User: The target is a DUF4783 domain-containing protein from an unclassified Labrenzia, and the binder is an antibody Fv. How does the starting design sit?

Target sequence: MKKVLLLGFLICMTWSSPTLACTVNGKDWAGAVNGVLEAFKNGKYQDVKEIIKENIRVENGQEFQKLVSDLEEYEPDGFDKCRIFMREERPPIVEKLIFQFMGTDGNGIFVYLLVVDGGREFKSGIQILRVSTDIEDILKIWSNS

Starting design: VH: QVQLQESGAEVMKPGASVKISCKATGYTFTKHFMEWVKQRPGHGLEWIGEISPKLGETYYNEKFKGKATFTADTSSNTAYMQLSSLTSEDSAVYYCARRSKRDTYWGQGTTLTVSS VL: DIELTQSPATLSVTPGDSVSLSCRASQSIFKSLHWYQQKSHESPRLLIKYATESMSGIPSRFSGSGSGTDFTLSINSVETEDFGMYFCQQTHSDEHTFGGGTKLEIK

Folding the sequences together gives this model.
């Protein structure tokens, strides 16, 4: 099965912006997203729980703790580099982001965030958080979101 | 014991190039970035950039793009920084440093003097 | 690019004084801020990582605080061995910028 991986791969591999901080700006949900990214960079995986707890509509605690345990085994010190792999704004209220992280040992992950902008009436927040070493797992979730 | 041993002091003429080495012992060389830092007398520390020895990937402070070039030799556990087109502004002490989330270890520094 | 502004540039103090050194980031760096000490003719030494986490073997008179854009290194009862330069560094972005430094010197 060769989904849109080649096309998505070409789009993301041609990312032309200078690699500065792995951050997003200009949205009221940006603080939560940037906090999650910082936690992955620093190996502070439990901090993600507090961030998504304020915005939770999705994950149970047992599944999150398994993710933390897996990440601590995989990259206990966190990931040193991060870039935006894919980003799609679906106005007026949805944004999809895939971040790619890499540790000093070459271990990598993809992090999918689906974000809802609540506007003036509702709280903005992260609705989906998914992590995989395999981009095809993430693209499947991306397509079904 | 983590140790970073840098090459000795260098005196160079303007327009030349120099290659500073940093030999690492006491840890797995390919598991950590090696950073490079510049310090001129009376000035603070300037981050030059870093290299992943395993992947060969390099990251540079924009100020030093075109000035500094990093390489690493995993067979000798040695990182290198080449500085090109030297000017008096390049006269400084240059440190290598091993970065990790738990600690940072520094070389002893390499003094570079560029004079005509 | 993320700029770190350290102040004051110089602190002249007598041993036993307590001091605070400031580091301000041009944008939020969360807690990805680290403090180094550099004594004359020595390599820098990491004192505090991630704004508040003291390194092993660092005297308890050193402490760090802050998050976001404003960070402080505090030294309770300065000792003669503490004189030297102090630098902050951020690792939030891929360019790991240093502040300009604060010189702690004897009055």
């Amino acid at each position: 099965m060769k989904k849109v991986l080649l096309l998505g791969f070409l789009i993301c591999m041609t990312w032309s912006s200078p690699t500065l901080a792995c951050t997003v700006n200009g949205k009221d949900w940006a603080g939560a997203v940037n906090g999650v990214l910082e936690a992955f960079k620093n190996g502070k995986y439990q901090d993600v729980k507090e961030i998504i707890k304020e915005n939770i509509r999705v994950e149970n605690g047992q599944e999150f703790q398994k993710l933390v345990s897996d990440l601590e085994e995989y990259e206990p010190d966190g990931f040193d580099k991060c870039r935006i792999f894919m980003r799609e704004e679906r106005p007026p209220i949805v944004e999809k982001l895939i971040f790619q992280f890499m540790g000093t040992d070459g271990n990598g992950i993809f992090v999918y965030l689906l974000v809802v902008d609540g506007g003036r009436e509702f709280k903005s927040g992260i609705q989906i958080l998914r992590v995989s070493t395999d981009i095809e797992d993430i693209l499947k979730i991306w397509s079904n979101s | 014991q983590v140790q970073l041993q840098e090459s000795g002091a260098e005196v160079m003429k303007p327009g030349a190039s120099v290659k500073i080495s940093c030999k690492a012992t006491g840890y797995t060389f390919t598991k950590h970035f090696m950073e490079w830092v510049k310090q001129r007398p009376g000035h603070g520390l300037e981050w030059i950039g870093e290299i992943s020895p395993k992947l060969g990937e390099t990251y540079y402070n924009e100020k030093f793009k075109g000035k500094a070039t990093f390489t690493a030799d995993t067979s000798s556990n040695t990182a290198y920084m080449q500085l090109s087109s030297l000017t008096s502004e390049d006269s400084a002490v240059y440190y290598c440093a091993r970065r990790s989330k738990r600690d940072t270890y520094w070389g002893q520094g390499t003094t570079l003097t560029v004079s005509s | 690019d993320i700029e770190l502004t350290q102040s004051p540039a110089t602190l002249s103090v007598t041993p036993g004084d307590s001091v605070s050194l400031s580091c301000r980031a041009s944008q939020s760096i969360f807690k990805s801020l680290h403090w180094y000490q550099q004594k004359s003719h020595e390599s820098p030494r990491l004192l505090i990582k991630y704004a508040t986490e003291s390194m092993s073997g660092i005297p308890s008179r050193f402490s760090g605080s802050g998050s976001g854009t404003d960070f402080t290194l505090s030294i309770n009862s300065v000792e003669t061995e503490d004189f030297g330069m102090y630098f902050c560094q951020q690792t939030h972005s891929d360019e790991h910028t240093f502040g300009g430094g604060t010189k702690l010197e004897i009055k």

Model: All structures and binding effects here are computational predictions, with no experimental measurements behind them. Numbering is sequential along each chain; HC and LC mark the antibody's heavy and light chains, and unmarked residues are the target's.

HC Phe33 rests on Asp80, Lys81 and Thr104, while HC Glu50 and LC Asp94 form salt bridges with Lys81. The light chain covers a helix, where LC Ser32 and LC His92 hydrogen-bond to Glu38. Each variant is compared with the parent, the best design so far.

User: What happens with HC Phe33 to Tyr and HC Tyr59 to Phe?

Model: The variant is predicted to bind worse. HC Tyr33 keeps to Thor104's side of the site, touching Thr104 but losing Asp80 and Lys81. HC Phe59 adds Trp15 to its Lys81 contact, and HC Glu50 ends up near the like-charged Asp80. The lost packing may be the cost.

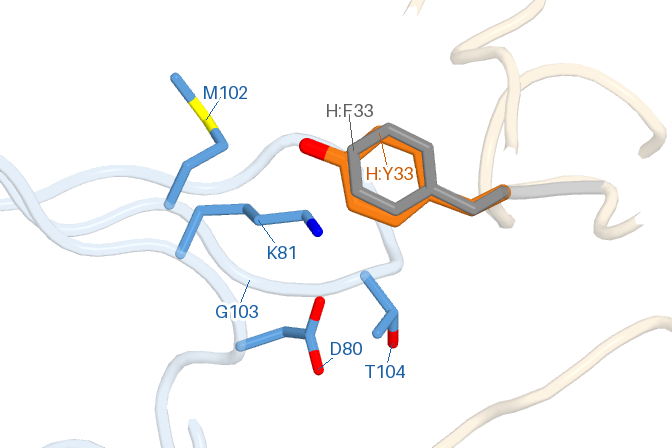
HC Phe33 to Tyr near Asp80, Lys81 and Thr104, with the old binder laid onto the new pose, the old side chain gray, the new orange and target residues blue. Here and below, any dashes link polar atoms that lie close in one sampled model; the text follows the consensus of the predictions, so the two can differ.

User: And LC Ser32 to Pro with LC Thr91 to Gly?

Model: The calculation strongly disfavors them and finds no reliable placement for the antibody. Proline cannot supply the hydrogen bonds LC Ser32 makes to Glu38 and Asn42. LC Thr91 only grazes Lys41, but glycine could loosen its loop.

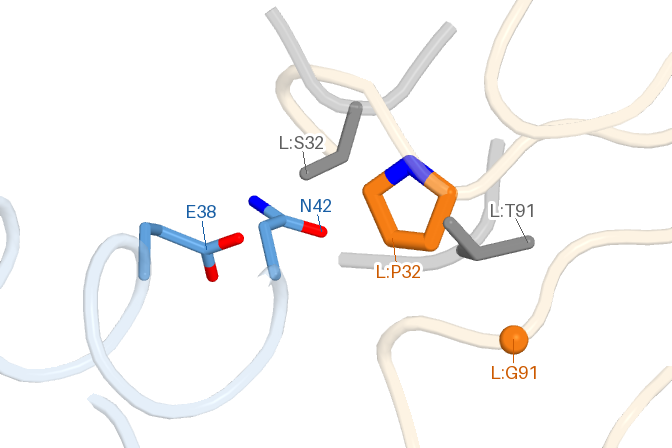
LC Ser32 to Pro and LC Thr91 to Gly, with Glu38 and Asn42.

User: What about LC Ile29 to Val and LC Tyr50 to Phe?

Model: This pair is expected to help, and the variant becomes the parent. LC Val29 still just brushes Glu38, and LC Phe50 lies against Asn42 and Lys44 as the tyrosine does, so that packing needs no hydroxyl. HC Ser52 gains a hydrogen bond to the Thr104 backbone, but the local contacts don't explain the gain.

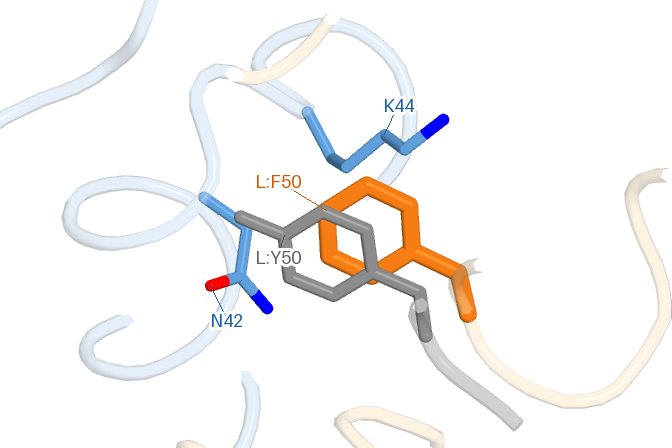
LC Tyr50 to Phe beside Asn42 and Lys44.

User: How does HC Arg99 to Ile fare with LC Phe50 back to Tyr?

Model: Binding is predicted to be weaker. Neither residue at HC 99 holds a lasting target contact, and the LC 50 ring keeps its partners. Elsewhere HC Leu55 leaves Gly106, while HC Arg102 gains packing on Asp77 and LC Asp94 on Lys81. No clear cause emerges.

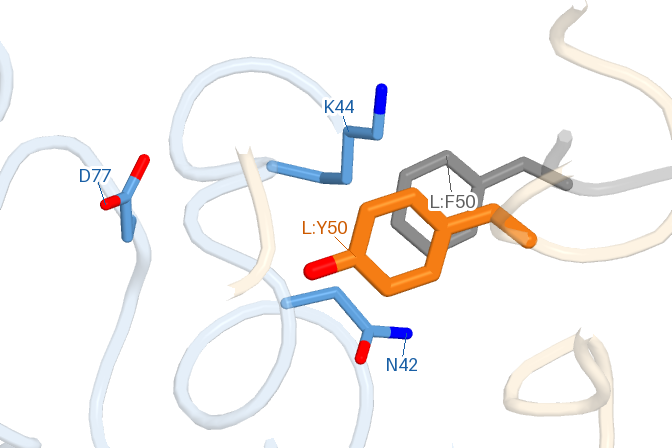
LC Phe50 to Tyr with Asn42, Lys44 and Asp77.

User: What if LC Phe50 to Tyr comes with LC Ser93 to Ile and LC Glu95 to Leu?

Model: The combination is expected to hurt badly, leaving no dependable pose. In the parent, LC Ser93 skims Lys41 and LC Glu95 has no regular partner. A bulky isoleucine might disturb the neighboring LC His92 and LC Asp94, though the three mutations can't be separated.

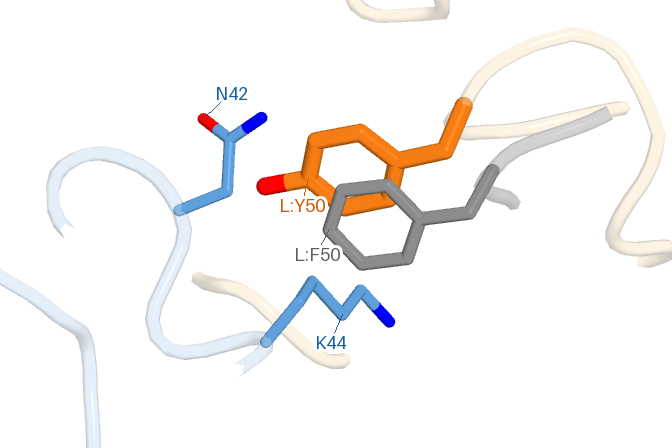
LC Phe50 to Tyr next to Asn42 and Lys44.

User: How about HC Tyr59 to Trp, HC Arg102 to Pro and LC Glu95 to Leu?

Model: They are predicted to stabilize the complex, and all three carry forward. Where tyrosine reaches only Lys81, HC Trp59 also covers Trp15 and Met102, plausibly burying more nonpolar surface. HC Pro102 brushes Asp77, replacing an arginine with no stable contact in this parent, and LC Leu95 stays unengaged. HC Leu55 gains Met102 and HC Lys101 bonds to the Lys41 backbone, while some heavy-chain contacts with Thr104 and Asp105 go.

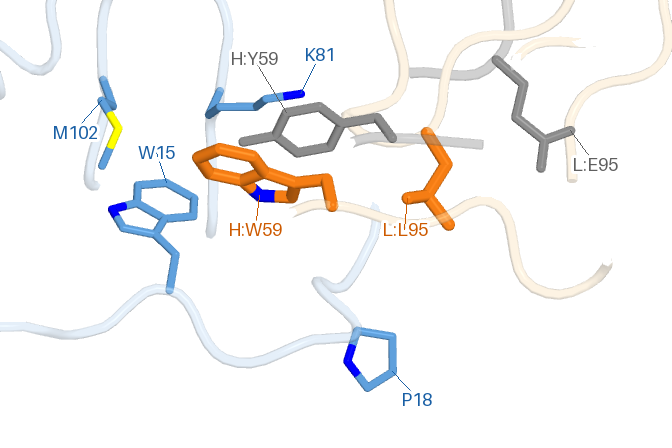
HC Tyr59 to Trp and LC Glu95 to Leu, with Trp15, Pro18, Lys81 and Met102.

User: What do HC Pro102 to Asp and LC Ser32 to His do?

Model: The variant is predicted to bind far more weakly. LC His32 gives up serine's bond to Glu38 for the Asp77 backbone, and HC Asp102 has no lasting contact. The antibody shifts, taking HC Phe33 off Asp80 and Thr104. Histidine may be too large for the serine's place.

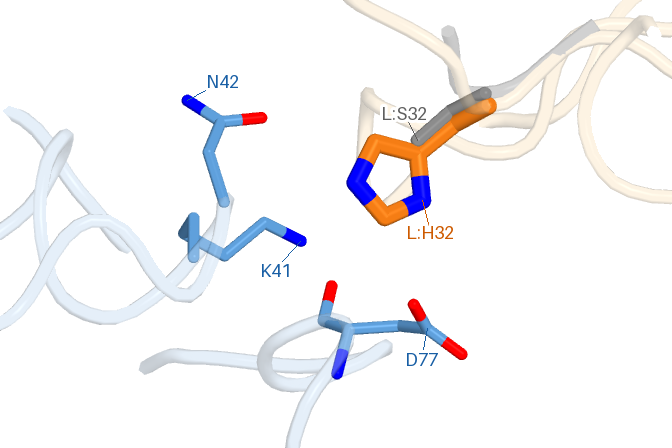
LC Ser32 to His with Lys41, Asn42 and Asp77, the old binder laid onto the new pose.

User: And LC Phe50 to Tyr with LC Thr52 to Ser?

Model: Predicted binding is essentially unchanged, so the parent stays. Either ring rests on Asn42, and neither residue at LC 52 engages the target. HC Lys31 adds a backbone hydrogen bond with Asp105, to no evident benefit.

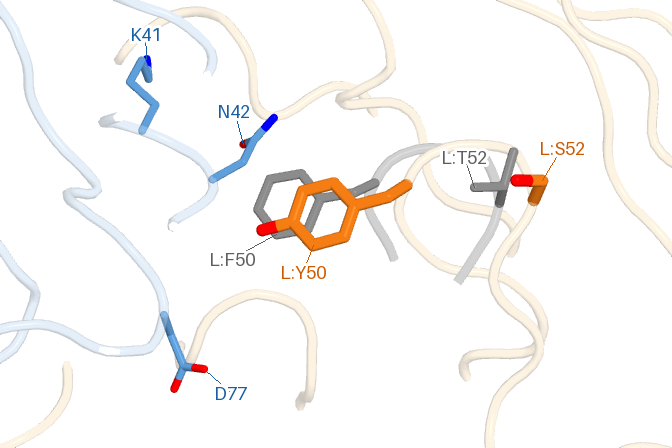
LC Phe50 to Tyr and LC Thr52 to Ser, with Lys41, Asn42 and Asp77.

User: What about HC Phe33 to Tyr, HC Glu50 to Arg and HC Lys101 to Asp?

Model: These are predicted to destabilize the complex greatly. The antibody lands in a different pose, with HC Tyr33 at Lys27 and Asp28, HC Arg50 paired with Glu89, and HC Asp101 with Arg90. The charge reversals probably clash with the original site, where HC Glu50 pairs with Lys81 and HC Lys101 lies against Asp77.

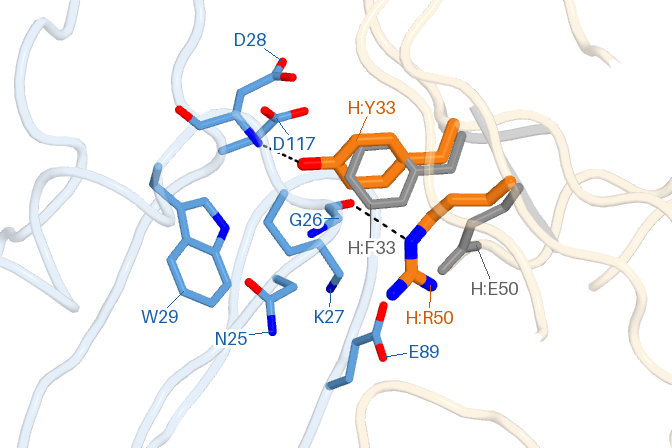
HC Phe33 to Tyr and HC Glu50 to Arg near Lys27, Asp28 and Glu89, the old binder laid onto the new pose.

User: How do HC Lys31 to His and LC Ser32 to Arg fare?

Model: They are heavily disfavored by the calculation. HC 31 touches the Thr104 loop only lightly either way. LC Arg32 abandons Glu38 and reaches Asp80 for a salt bridge, but sits near the positive Lys41. The pose shifts and HC Trp59 loses Trp15, again suggesting that LC 32 needs a small side chain.

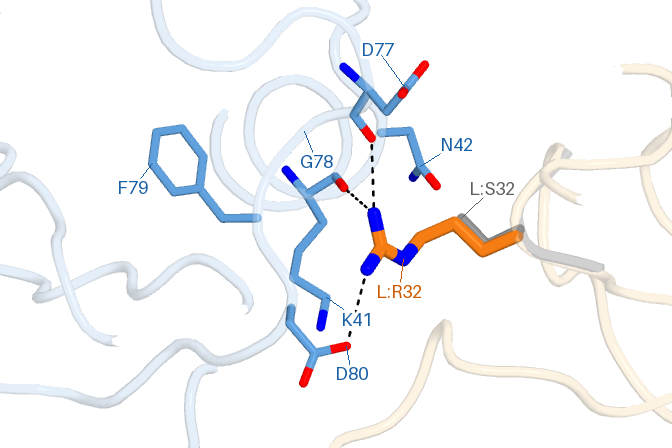
LC Ser32 to Arg with Lys41, Asn42, Asp77 and Asp80, the old binder laid onto the new pose.

User: And HC Phe33 to Tyr with LC Glu53 to Gln?

Model: Much worse binding is predicted. HC Tyr33 keeps Asp80, Lys81 and Thr104 but loses Met102 and a backbone bond with Thr104; HC Trp59 loses Met102 too. Neutral LC Gln53 cannot retain glutamate's salt bridge with Lys44. Either mutation could be responsible.

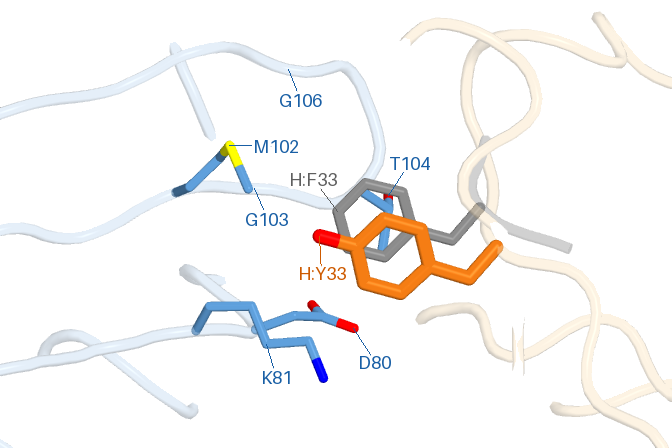
HC Phe33 to Tyr among Asp80, Lys81, Met102 and Thr104.

User: What happens with HC Arg99 to Ile and LC Lys31 to Ser?

Model: The variant is predicted to bind more tightly and becomes the parent. HC Arg99 forms a salt bridge with Asp80 in the outgoing parent, and LC Lys31 grazes Glu38, yet neither replacement holds a target contact. The contacts don't account for this gain. HC Ile99 also appears in an earlier disfavored variant, so context seems to matter.

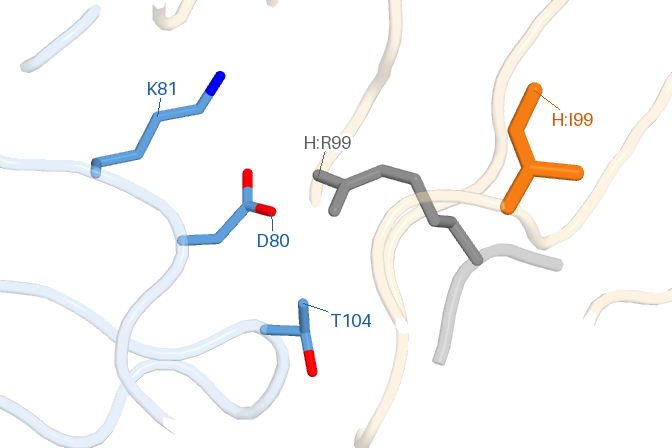
HC Arg99 to Ile near Asp80, Lys81 and Thr104.

User: What about reverting HC Pro102 to Arg and LC Phe50 to Tyr?

Model: That is expected to hurt. HC Arg102 makes a salt bridge with Asp77, which proline only brushes, but LC Tyr50 loses Lys44. Packing of HC Lys101 on Asp80 and LC His92 on Glu38 also disappears, perhaps outweighing the new charge pair.

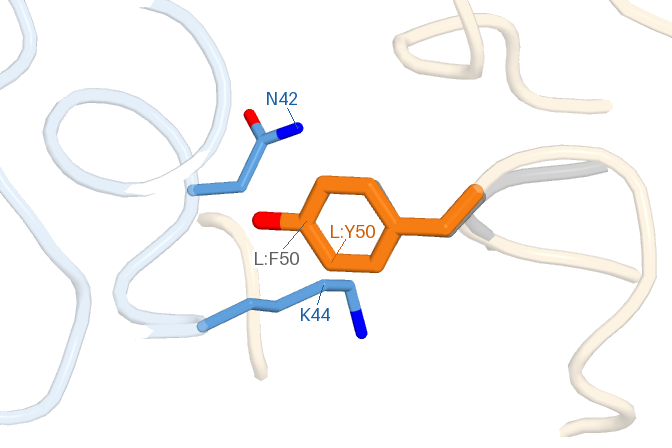
LC Phe50 to Tyr beside Asn42 and Lys44.

User: And LC Val29 to Ile with LC Leu95 to Phe?

Model: The calculation rates this about level with the parent, which is kept. LC 29 skims Glu38 either way, and LC Phe95 adds only a faint touch of Pro18 to one with Thr19. Both positions appear peripheral.

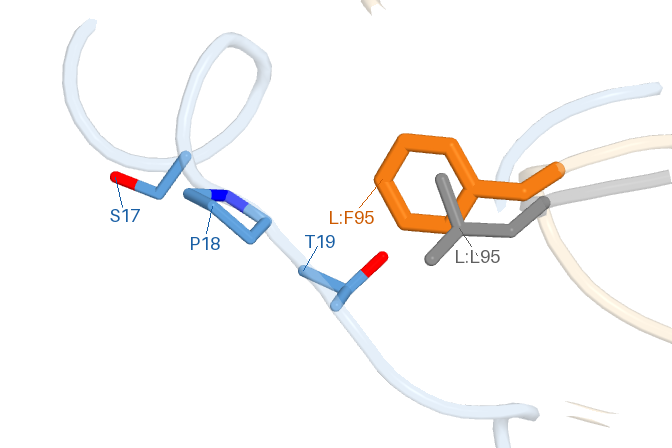
LC Leu95 to Phe near Ser17, Pro18 and Thr19.

User: How do HC Lys31 to Arg and HC Phe33 to Trp fare?

Model: They are expected to hurt substantially. HC Arg31 trades backbone hydrogen bonds with Thr104 and Asp105 for a salt bridge to Asp105. HC Trp33 keeps its packing and adds a hydrogen bond to Asp80. However, HC Leu55 and HC Trp59 lose Met102, and the latter also loses Trp15, so the larger ring may displace its neighbors.

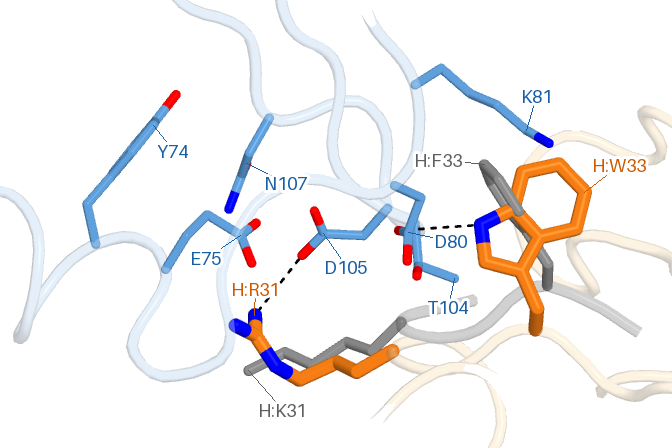
HC Phe33 to Trp and HC Lys31 to Arg, with Asp80, Lys81, Thr104 and Asp105.

User: What of HC Phe33 to Arg and LC Val29 to Gly?

Model: The complex is predicted to be far less stable. HC Arg33 pairs with Asp80 but brings positive charge close to Lys81. LC Gly29 still grazes Glu38, while LC Phe30 comes off Asn34 and Glu38 despite new bonds from LC Ser31 to Glu38. Repulsion and a looser loop may both contribute.

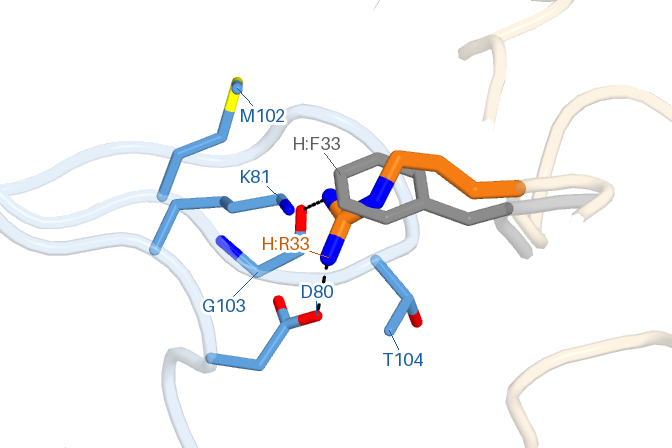
HC Phe33 to Arg with Asp80, Lys81, Gly103 and Thr104.

User: And HC Pro102 to Ile with LC His92 to Asp?

Model: The calculation strongly disfavors this variant and settles on no trustworthy pose. In the parent, HC Pro102 hardly meets Asp77, whereas LC His92 lies against Ala21 and hydrogen-bonds to Glu38. Aspartate there would likely repel Glu38.

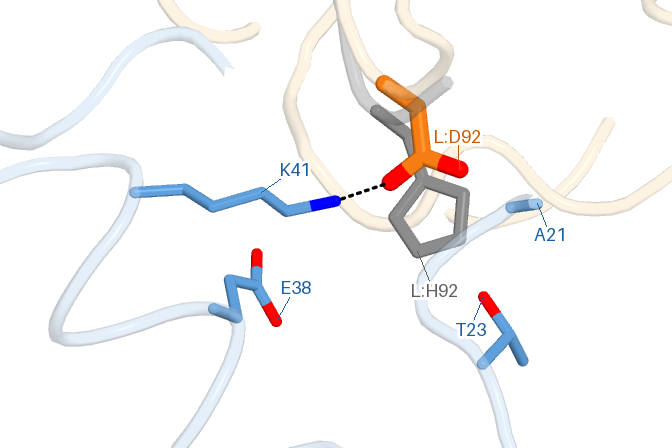
LC His92 to Asp with Ala21, Thr23, Glu38 and Lys41.

User: Which design is best overall?

Model: The standing parent, predicted to bind far better than the start, with a confidently modelled interface. It carries HC Trp59, HC Ile99, HC Pro102, LC Val29, LC Ser31, LC Phe50 and LC Leu95.

Final design: VH: QVQLQESGAEVMKPGASVKISCKATGYTFTKHFMEWVKQRPGHGLEWIGEISPKLGETWYNEKFKGKATFTADTSSNTAYMQLSSLTSEDSAVYYCARISKPDTYWGQGTTLTVSS VL: DIELTQSPATLSVTPGDSVSLSCRASQSVFSSLHWYQQKSHESPRLLIKFATESMSGIPSRFSGSGSGTDFTLSINSVETEDFGMYFCQQTHSDLHTFGGGTKLEIK

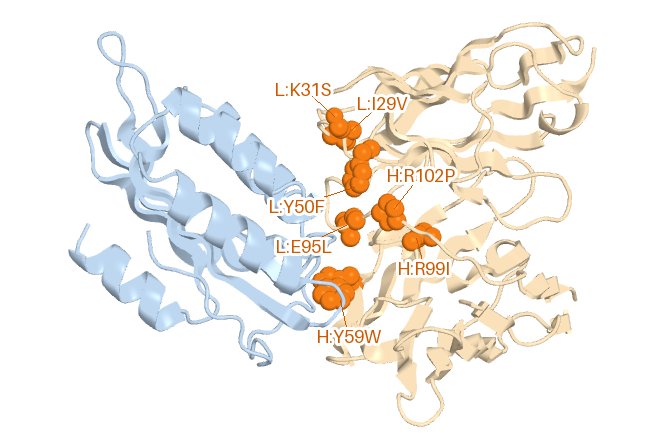
The whole final complex, with the target pale blue, the binder pale orange and side chains that differ from the start as orange spheres.

User: What does this target want from a binder?

Model: Because mutations come in groups, single-position preferences are inferences. The predictions favor a plain phenyl ring at HC 33 against Asp80, Lys81 and Thr104, a broad aromatic at HC 59 over Trp15, Lys81 and Met102, and HC Leu55 beside Met102. Along the helix they favor a small hydroxyl at LC 32 and histidine at LC 92, both bonding to Glu38, flanked by aromatic rings at LC 30 and LC 50.

They also favor matched charges: HC Glu50 with Lys81, LC Glu53 with Lys44, LC Asp94 with Lys41, and HC Lys101 near Asp77 and Asp80. They weigh against larger or more polar residues at HC 33, bulk or proline at LC 32, an acid at LC 92, and reversing those charges. A new salt bridge is no sign of better predicted binding when the surrounding packing is lost.